# A nanobody against a cyanobacterial tetratricopeptide repeat protein

The binder covers a mostly helical face of a tetratricopeptide repeat protein from Cyanophyceae, where acidic and polar side chains surround exposed aromatic rings. Every structure and effect described here is a computed prediction, not a measurement.

Target sequence: MKGKVLTGLGELSQLQNDYETAFSYHTQAIAILEKLGAKCDLAEAYYQLGLTYQETGELAQSQDDFNRAIKLWEQINAPKQMARVRESIKK

Starting nanobody (VHH): QVQLQESGGGLVQAGGSLRLSCAASGSIRSIKRMGWYRQAPGKQRELVAHSFAGGGTRYADSVKGRFTISRDNAKNTVYLQMNSLKPEDTAVYYCNAGVQESRGLYYQYWGQGTQVTVSS

Computed backbone of the complex, before any changes:
Amino acid sequence: MKGKVLTGLGELSQLQNDYETAFSYHTQAIAILEKLGAKCDLAEAYYQLGLTYQETGELAQSQDDFNRAIKLWEQINAPKQMARVRESIKK
Amino acid sequence: QVQLQESGGGLVQAGGSLRLSCAASGSIRSIKRMGWYRQAPGKQRELVAHSFAGGGTRYADSVKGRFTISRDNAKNTVYLQMNSLKPEDTAVYYCNAGVQESRGLYYQYWGQGTQVTVSS
Repeated sequence: MKGKVLTGLGELSQLQNDYETAFSYHTQAIAILEKLGAKCDLAEAYYQLGLTYQETGELAQSQDDFNRAIKLWEQINAPKQMARVRESIKK
Repeated sequence: QVQLQESGGGLVQAGGSLRLSCAASGSIRSIKRMGWYRQAPGKQRELVAHSFAGGGTRYADSVKGRFTISRDNAKNTVYLQMNSLKPEDTAVYYCNAGVQESRGLYYQYWGQGTQVTVSS
């Protein structure tokens, strides 16, 4: 779906160190995925937004978005994804 | 290399509205993100909103639905429309600009701040 594609484009932008394009894709993905109620894909978009903020050194914003991802994945009982977020926090 | 100048702060009664402006000058071509932070007395500075050059916005939960960030790229200006103001919104509001170098280096610039006071 369009939200999932935008998250993928944000991930590619982050791998190219184009953090502002990544921010743009992830925030647009979140807006779409919130309207759809797609909790798993929404959690992924928040996780990726958190990684982008981590790369720019904006740790408070990163933590907020990681926490949003954890809460969503907790609601759908996705412990592997929650562990992935916690591993990124330790970084 | 980037200078940010805020305006629009002031005293307003609870339930009222204010519009903050922040004009950027200097090496403005490198600005990718603009936004607003705030700091109340005795508290840490917190994000209010970001606006990203390619589109998209991000808001703090405490202001979502009440505040709107917008940009005028022709004027290199970012705005914060603040509606339904509460005493808890009282703070110094700082404009912020994010600049990214091609090799992944990232810098932030800050304005001097503008006081917003919301009386009950």

Numbering is sequential along each chain and follows no antibody scheme. Each step modifies the incumbent, the best design so far, and is compared with it.

## CDR3 and the aromatic patch

For the Q100K variant, predicted affinity holds steady. In CDR3, Gln100 hydrogen-bonds to the target backbone at Asn17 and Tyr19 and rests against Tyr19. Lysine keeps only the Asn17 bond, which suggests that the Tyr19 contacts contribute little. The starting design remains the incumbent.

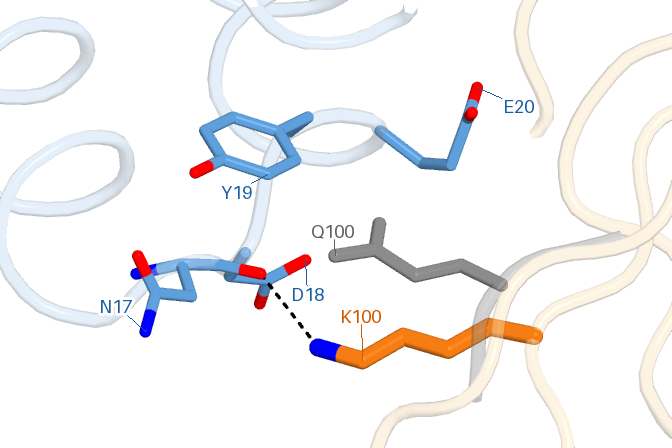
Q100K beside target Asn17, Tyr19 and Glu20, with the old side chain gray, the new one orange and target residues blue. The close-ups each come from a single predicted structure, whose polar contacts are dashed; some don't hold up in repeat predictions, and the text doesn't count them.

F52Y brings a predicted decline from the incumbent. In CDR2, Phe52 lies against target Phe23, Ser24 and Thr27, whereas the tyrosine variant cannot be placed reliably. The added hydroxyl may be hard to accommodate in this patch, and phenylalanine stays.

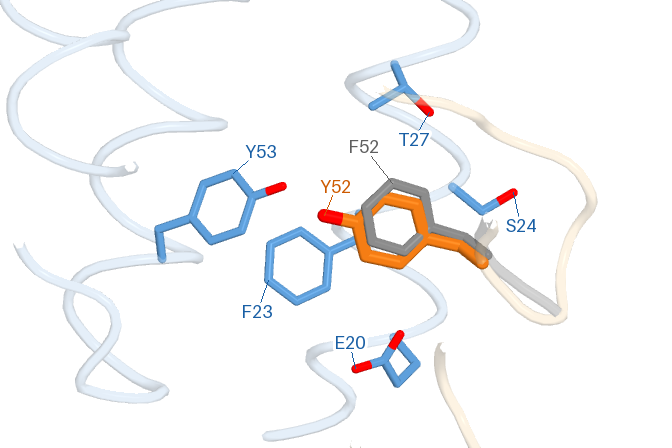
F52Y laid onto the earlier design's pose, near target Phe23, Ser24 and Thr27.

With Y106R, the modelled result is a large gain in binding. Tyr106 in CDR3 hydrogen-bonds to target Glu20 and touches Thr56, while the arginine finds no consistent partner. Elsewhere, binder Arg33 settles against target Phe23, and binder Arg58 and Tyr59 gain hydrogen bonds to target Gln61 and Arg68, although binder His50 leaves target Tyr53. The benefit may come from this resettling or from added positive charge near an acidic surface. The variant becomes the incumbent.

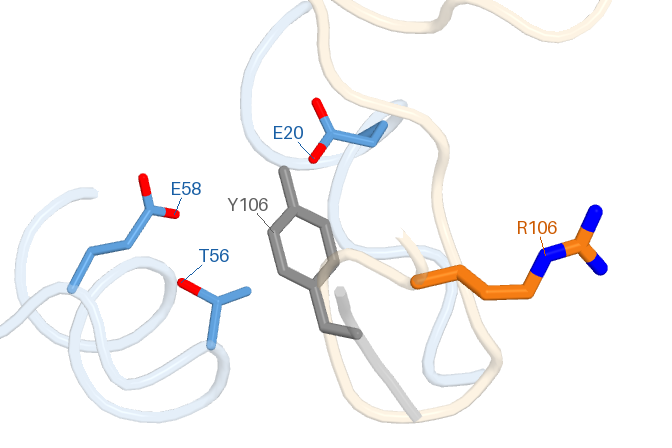
Y106R with target Glu20, Thr56 and Glu58.

When L105D, R106Y and Y107I are made together, predicted binding goes down. CDR3 positions 105 and 107 have no lasting target contact before or after. Tyr106 recovers its old contacts, but binder Arg33 loses target Phe23 and a salt bridge to Glu20. A more negative loop may suit this surface poorly, though no single substitution can be blamed. All three are dropped.

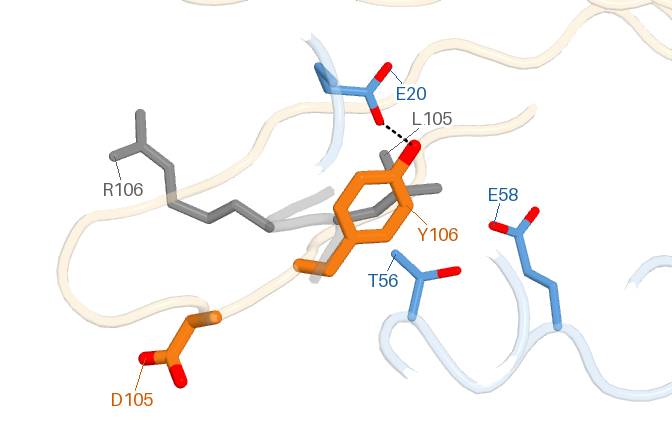
R106Y and L105D, shown with target Glu20, Thr56 and Glu58.

## The CDR1 edge, CDR2 glycines and CDR3 loop

Carrying K32R, the modelled complex appears far less stable than the incumbent. Like lysine, the arginine in CDR1 leans on target Glu20, and it adds a hydrogen bond to Thr21. However, the binder shifts and its Arg33 leaves target Phe23. The displacement may outweigh the new bond in this background, and the substitution is set aside.

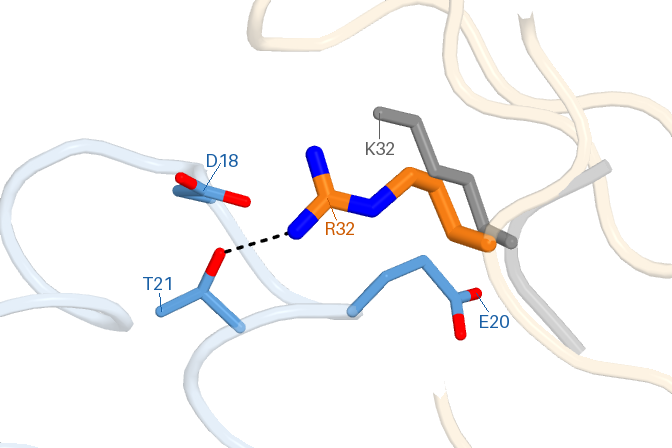
K32R beside target Asp18, Glu20 and Thr21.

H50W, G54I and R103K, applied together, yield a binder predicted to be looser. In CDR2, Trp50 covers target Phe23 and Tyr53, improving on the histidine's marginal contact. Ile54 trades glycine's backbone hydrogen bonds to target Ser24 and Gln28 for packing on Thr21, Ser24 and Tyr25, and Lys103 in CDR3 newly reaches target Gln16. Meanwhile, binder Arg33 loses target Phe23 and Glu58. The extra packing apparently fails to repay the lost contacts, and the incumbent stands.

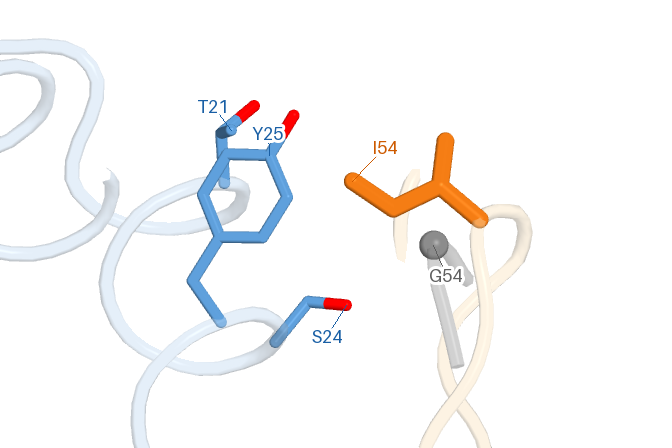
G54I with target Thr21, Ser24 and Tyr25.

For the L105M variant, computed affinity is about unchanged. Neither hydrophobic side chain holds a contact with the target, consistent with this CDR3 position lying outside the interface. Leucine is retained.

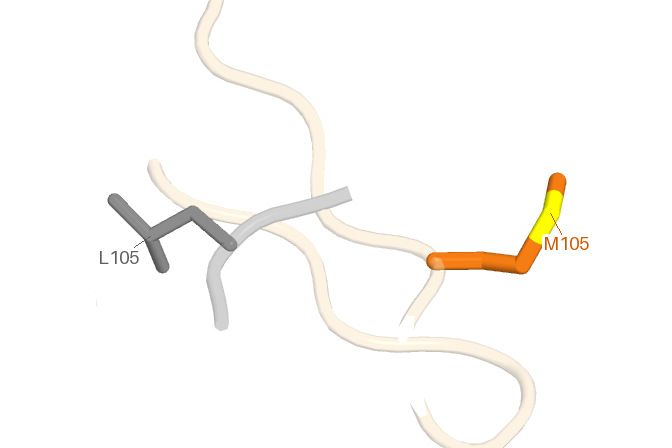
L105M, with the old binder laid onto the new pose and no target residue close enough to draw.

G55Q brings a steep decline in predicted affinity. The backbone of Gly55 in CDR2 hydrogen-bonds to target Ser24. Glutamine loses that contact, and neighboring Gly54 loses its own bond to Ser24. Glycine probably permits a backbone shape or close approach that glutamine cannot match, and it stays.

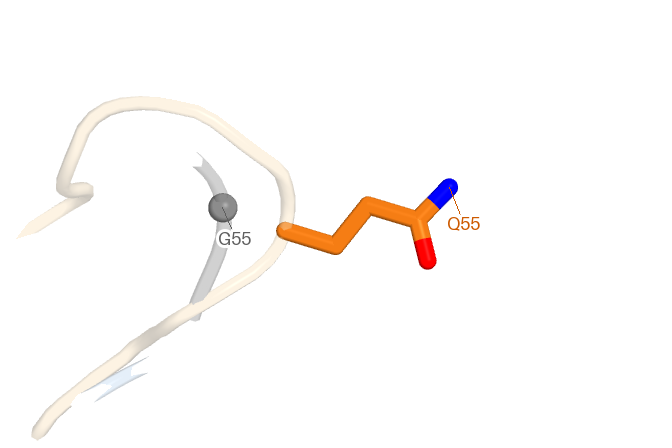
G55Q, with the old binder laid onto the new pose and no target residue within drawing range.

With G56W, the modelled result is a loss of binding. Gly56 in CDR2 only grazes target Thr27 and Gln28, whereas tryptophan lies against Gln28 and Ala31. Yet binder Gly54 loses its bond to target Ser24, and binder Arg33 loses target Phe23 and Glu58. The bulky ring seems to unseat more useful contacts, so it is not kept.

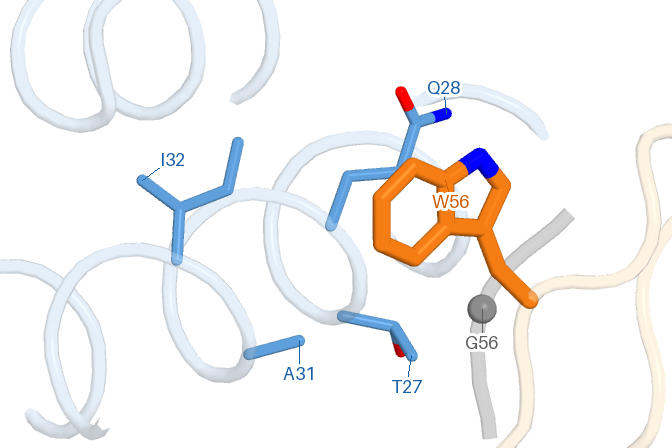
G56W near target Thr27, Gln28 and Ala31.

## CDR2 along the helical face

When F52Y, G54T and S102D are combined, predicted binding falls sharply. The binder shifts, leaving Tyr52 only brushing target Glu20 and Phe23, and Thr54 without glycine's backbone hydrogen bonds. In CDR3, Asp102 loses serine's faint contact with target Asn17. F52Y is unfavorable alone, but the share of each substitution here is unresolved. The incumbent stands.

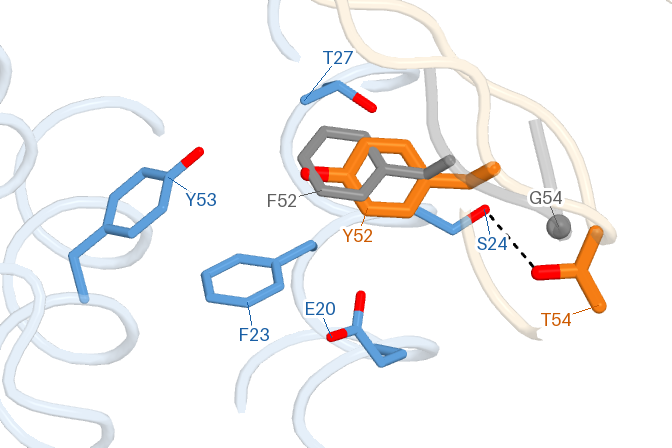
F52Y and G54T, shown with target Phe23, Ser24 and Thr27.

Carrying F52A, the complex is predicted to be much less stable. Without the ring against target Phe23, Ser24 and Thr27, the binder adopts another pose, with Ala52 just skimming target Thr56 and Gly57. Together with the tyrosine results, this suggests that the patch needs a sizable, wholly nonpolar side chain. Phe52 stays.

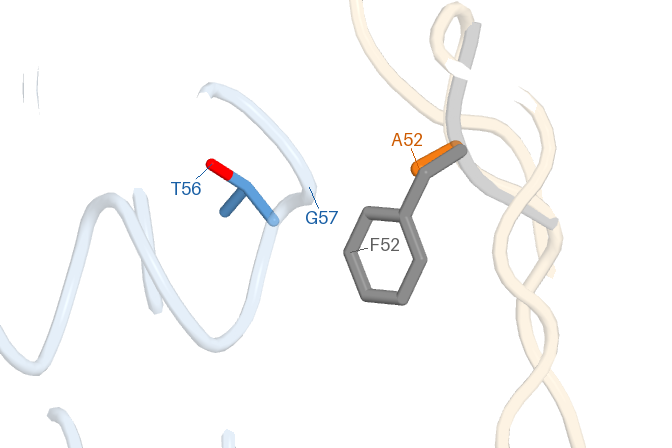
F52A near target Thr56 and Gly57, with the old binder laid onto the new pose.

Y59W yields a binder predicted to be tighter. Tyr59 in CDR2 hydrogen-bonds through its backbone to target Arg68, which tryptophan scarcely touches, so direct contact does not explain the gain. The effect may be indirect: binder His50 regains its hydrogen bond and packing with target Tyr53, and binder Arg106 bonds to the backbone of target Thr56. This variant becomes the incumbent.

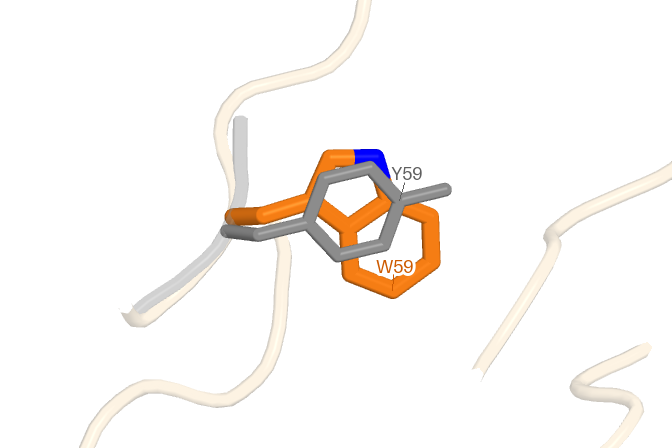
Y59W, with no target residue near enough to draw.

## Around the acidic rim

For the variant combining K32R, G98V and L105R, predicted affinity improves. Arg32 keeps lysine's packing on target Glu20 and adds a hydrogen bond to Thr21 and a salt bridge to Asp18. In CDR3, Val98 comes just within reach of target Glu20, while position 105 still has no stable partner. The salt bridge, absent when K32R is tried alone, is a plausible contributor, as is the extra positive charge. The background also differs now, so credit cannot be assigned. All three substitutions enter the incumbent.

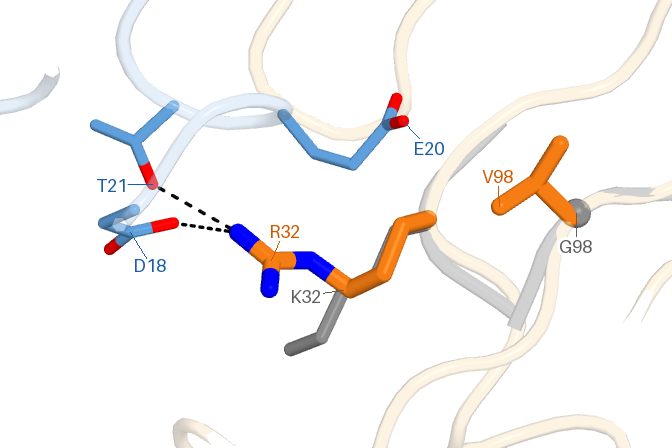
K32R and G98V with target Asp18, Glu20 and Thr21.

R32I, G54R and G56W together bring a large predicted decline. No dependable pose emerges, so the new contacts are unknown. Isoleucine cannot reproduce Arg32's polar bonds to target Asp18 and Thr21, and the other substitutions put bulk into the glycine turn beside target Ser24 and Gln28. Either could matter, and none is kept.

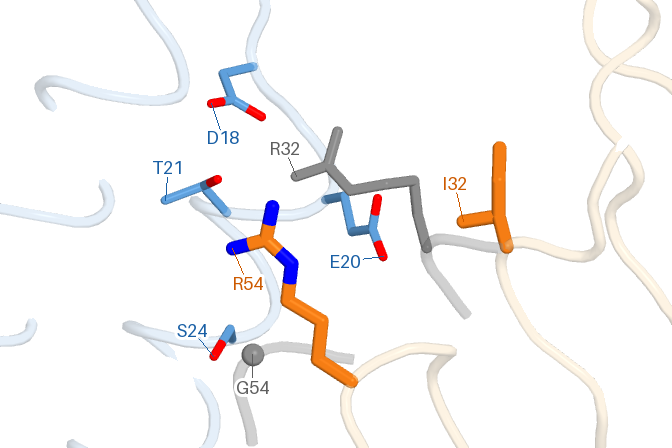
R32I and G54R, shown with target Asp18, Thr21 and Ser24.

With R33N, H50Y and T57V, the computed result is a heavy loss of binding, again without a trustworthy pose. In the incumbent, Arg33 of CDR1 forms salt bridges to target Glu20 and Glu58 and lies against Phe23. Binder His50 bonds to target Tyr53, and binder Thr57 hardly meets target Thr27. Shortening and neutralizing position 33 is a likely cause, but it is not tested separately. The incumbent stands.

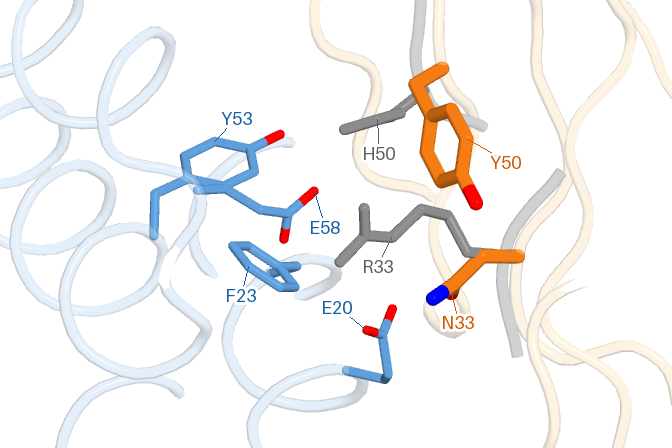
R33N and H50Y laid onto the earlier design's pose, with target Glu20, Phe23, Tyr53 and Glu58.

With R106Y alone, predicted binding stays about level. Arg106 now forms a salt bridge to target Glu20 and touches Thr56, while tyrosine simply packs on Glu20. Arginine's earlier advantage thus seems to depend on context, perhaps because the binder has since gained other positive charge. Arg106 is retained.

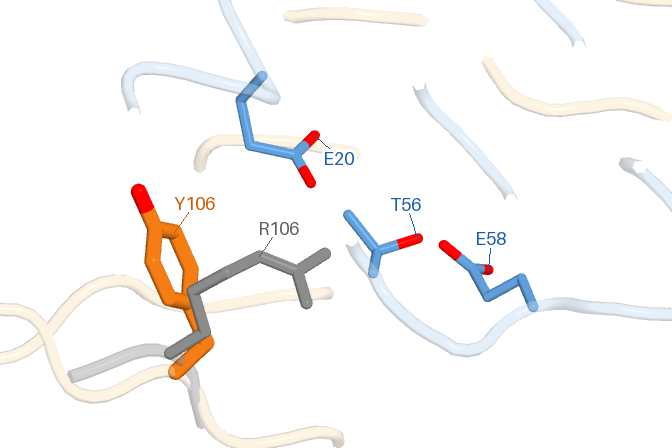
R106Y beside target Glu20, Thr56 and Glu58.

## What this target wants from a binder

The best design carries K32R, Y59W, G98V, L105R and Y106R. It is predicted to bind far better than the starting nanobody, with a confidently modelled interface.

Final sequence: QVQLQESGGGLVQAGGSLRLSCAASGSIRSIRRMGWYRQAPGKQRELVAHSFAGGGTRWADSVKGRFTISRDNAKNTVYLQMNSLKPEDTAVYYCNAVVQESRGRRYQYWGQGTQVTVSS

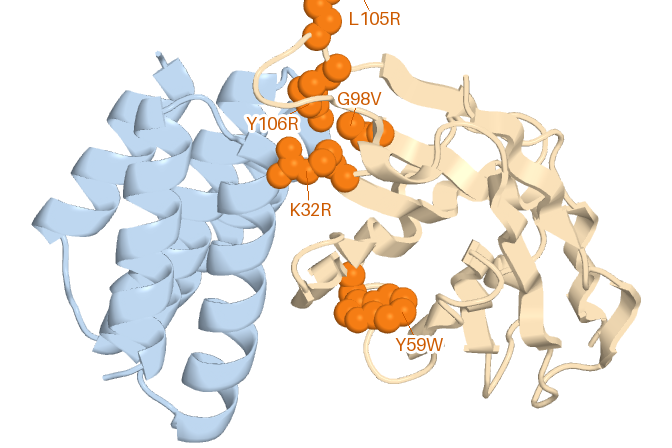
The final complex, with the target pale blue, the binder pale orange and side chains that differ from the start as orange spheres.

The predictions favor a CDR2 that sits close to the helices: phenylalanine at 52 against target Phe23, Ser24 and Thr27, followed by glycines at 54 to 56, whose turn hydrogen-bonds to target Ser24 and Gln28. Tryptophan is preferred to tyrosine at 59, possibly by helping His50 meet target Tyr53.

They also favor long, basic side chains facing target Asp18, Glu20 and Glu58. Binder Arg33 is central in the models, and many weaker variants lose its contact with target Phe23. The value of arginine at 32 and 106 depends on the surrounding sequence. Binder Arg58, Asp61 and Lys64 pair with target Asp65, Arg68 and Glu34 respectively, though no step tests them.

The predictions argue against shrinking Phe52 or adding a hydroxyl to it, enlarging the CDR2 glycines, and accepting new contacts that displace existing ones. Acidic substitutions in CDR3 appear only in weaker combinations, so the case against them is tentative.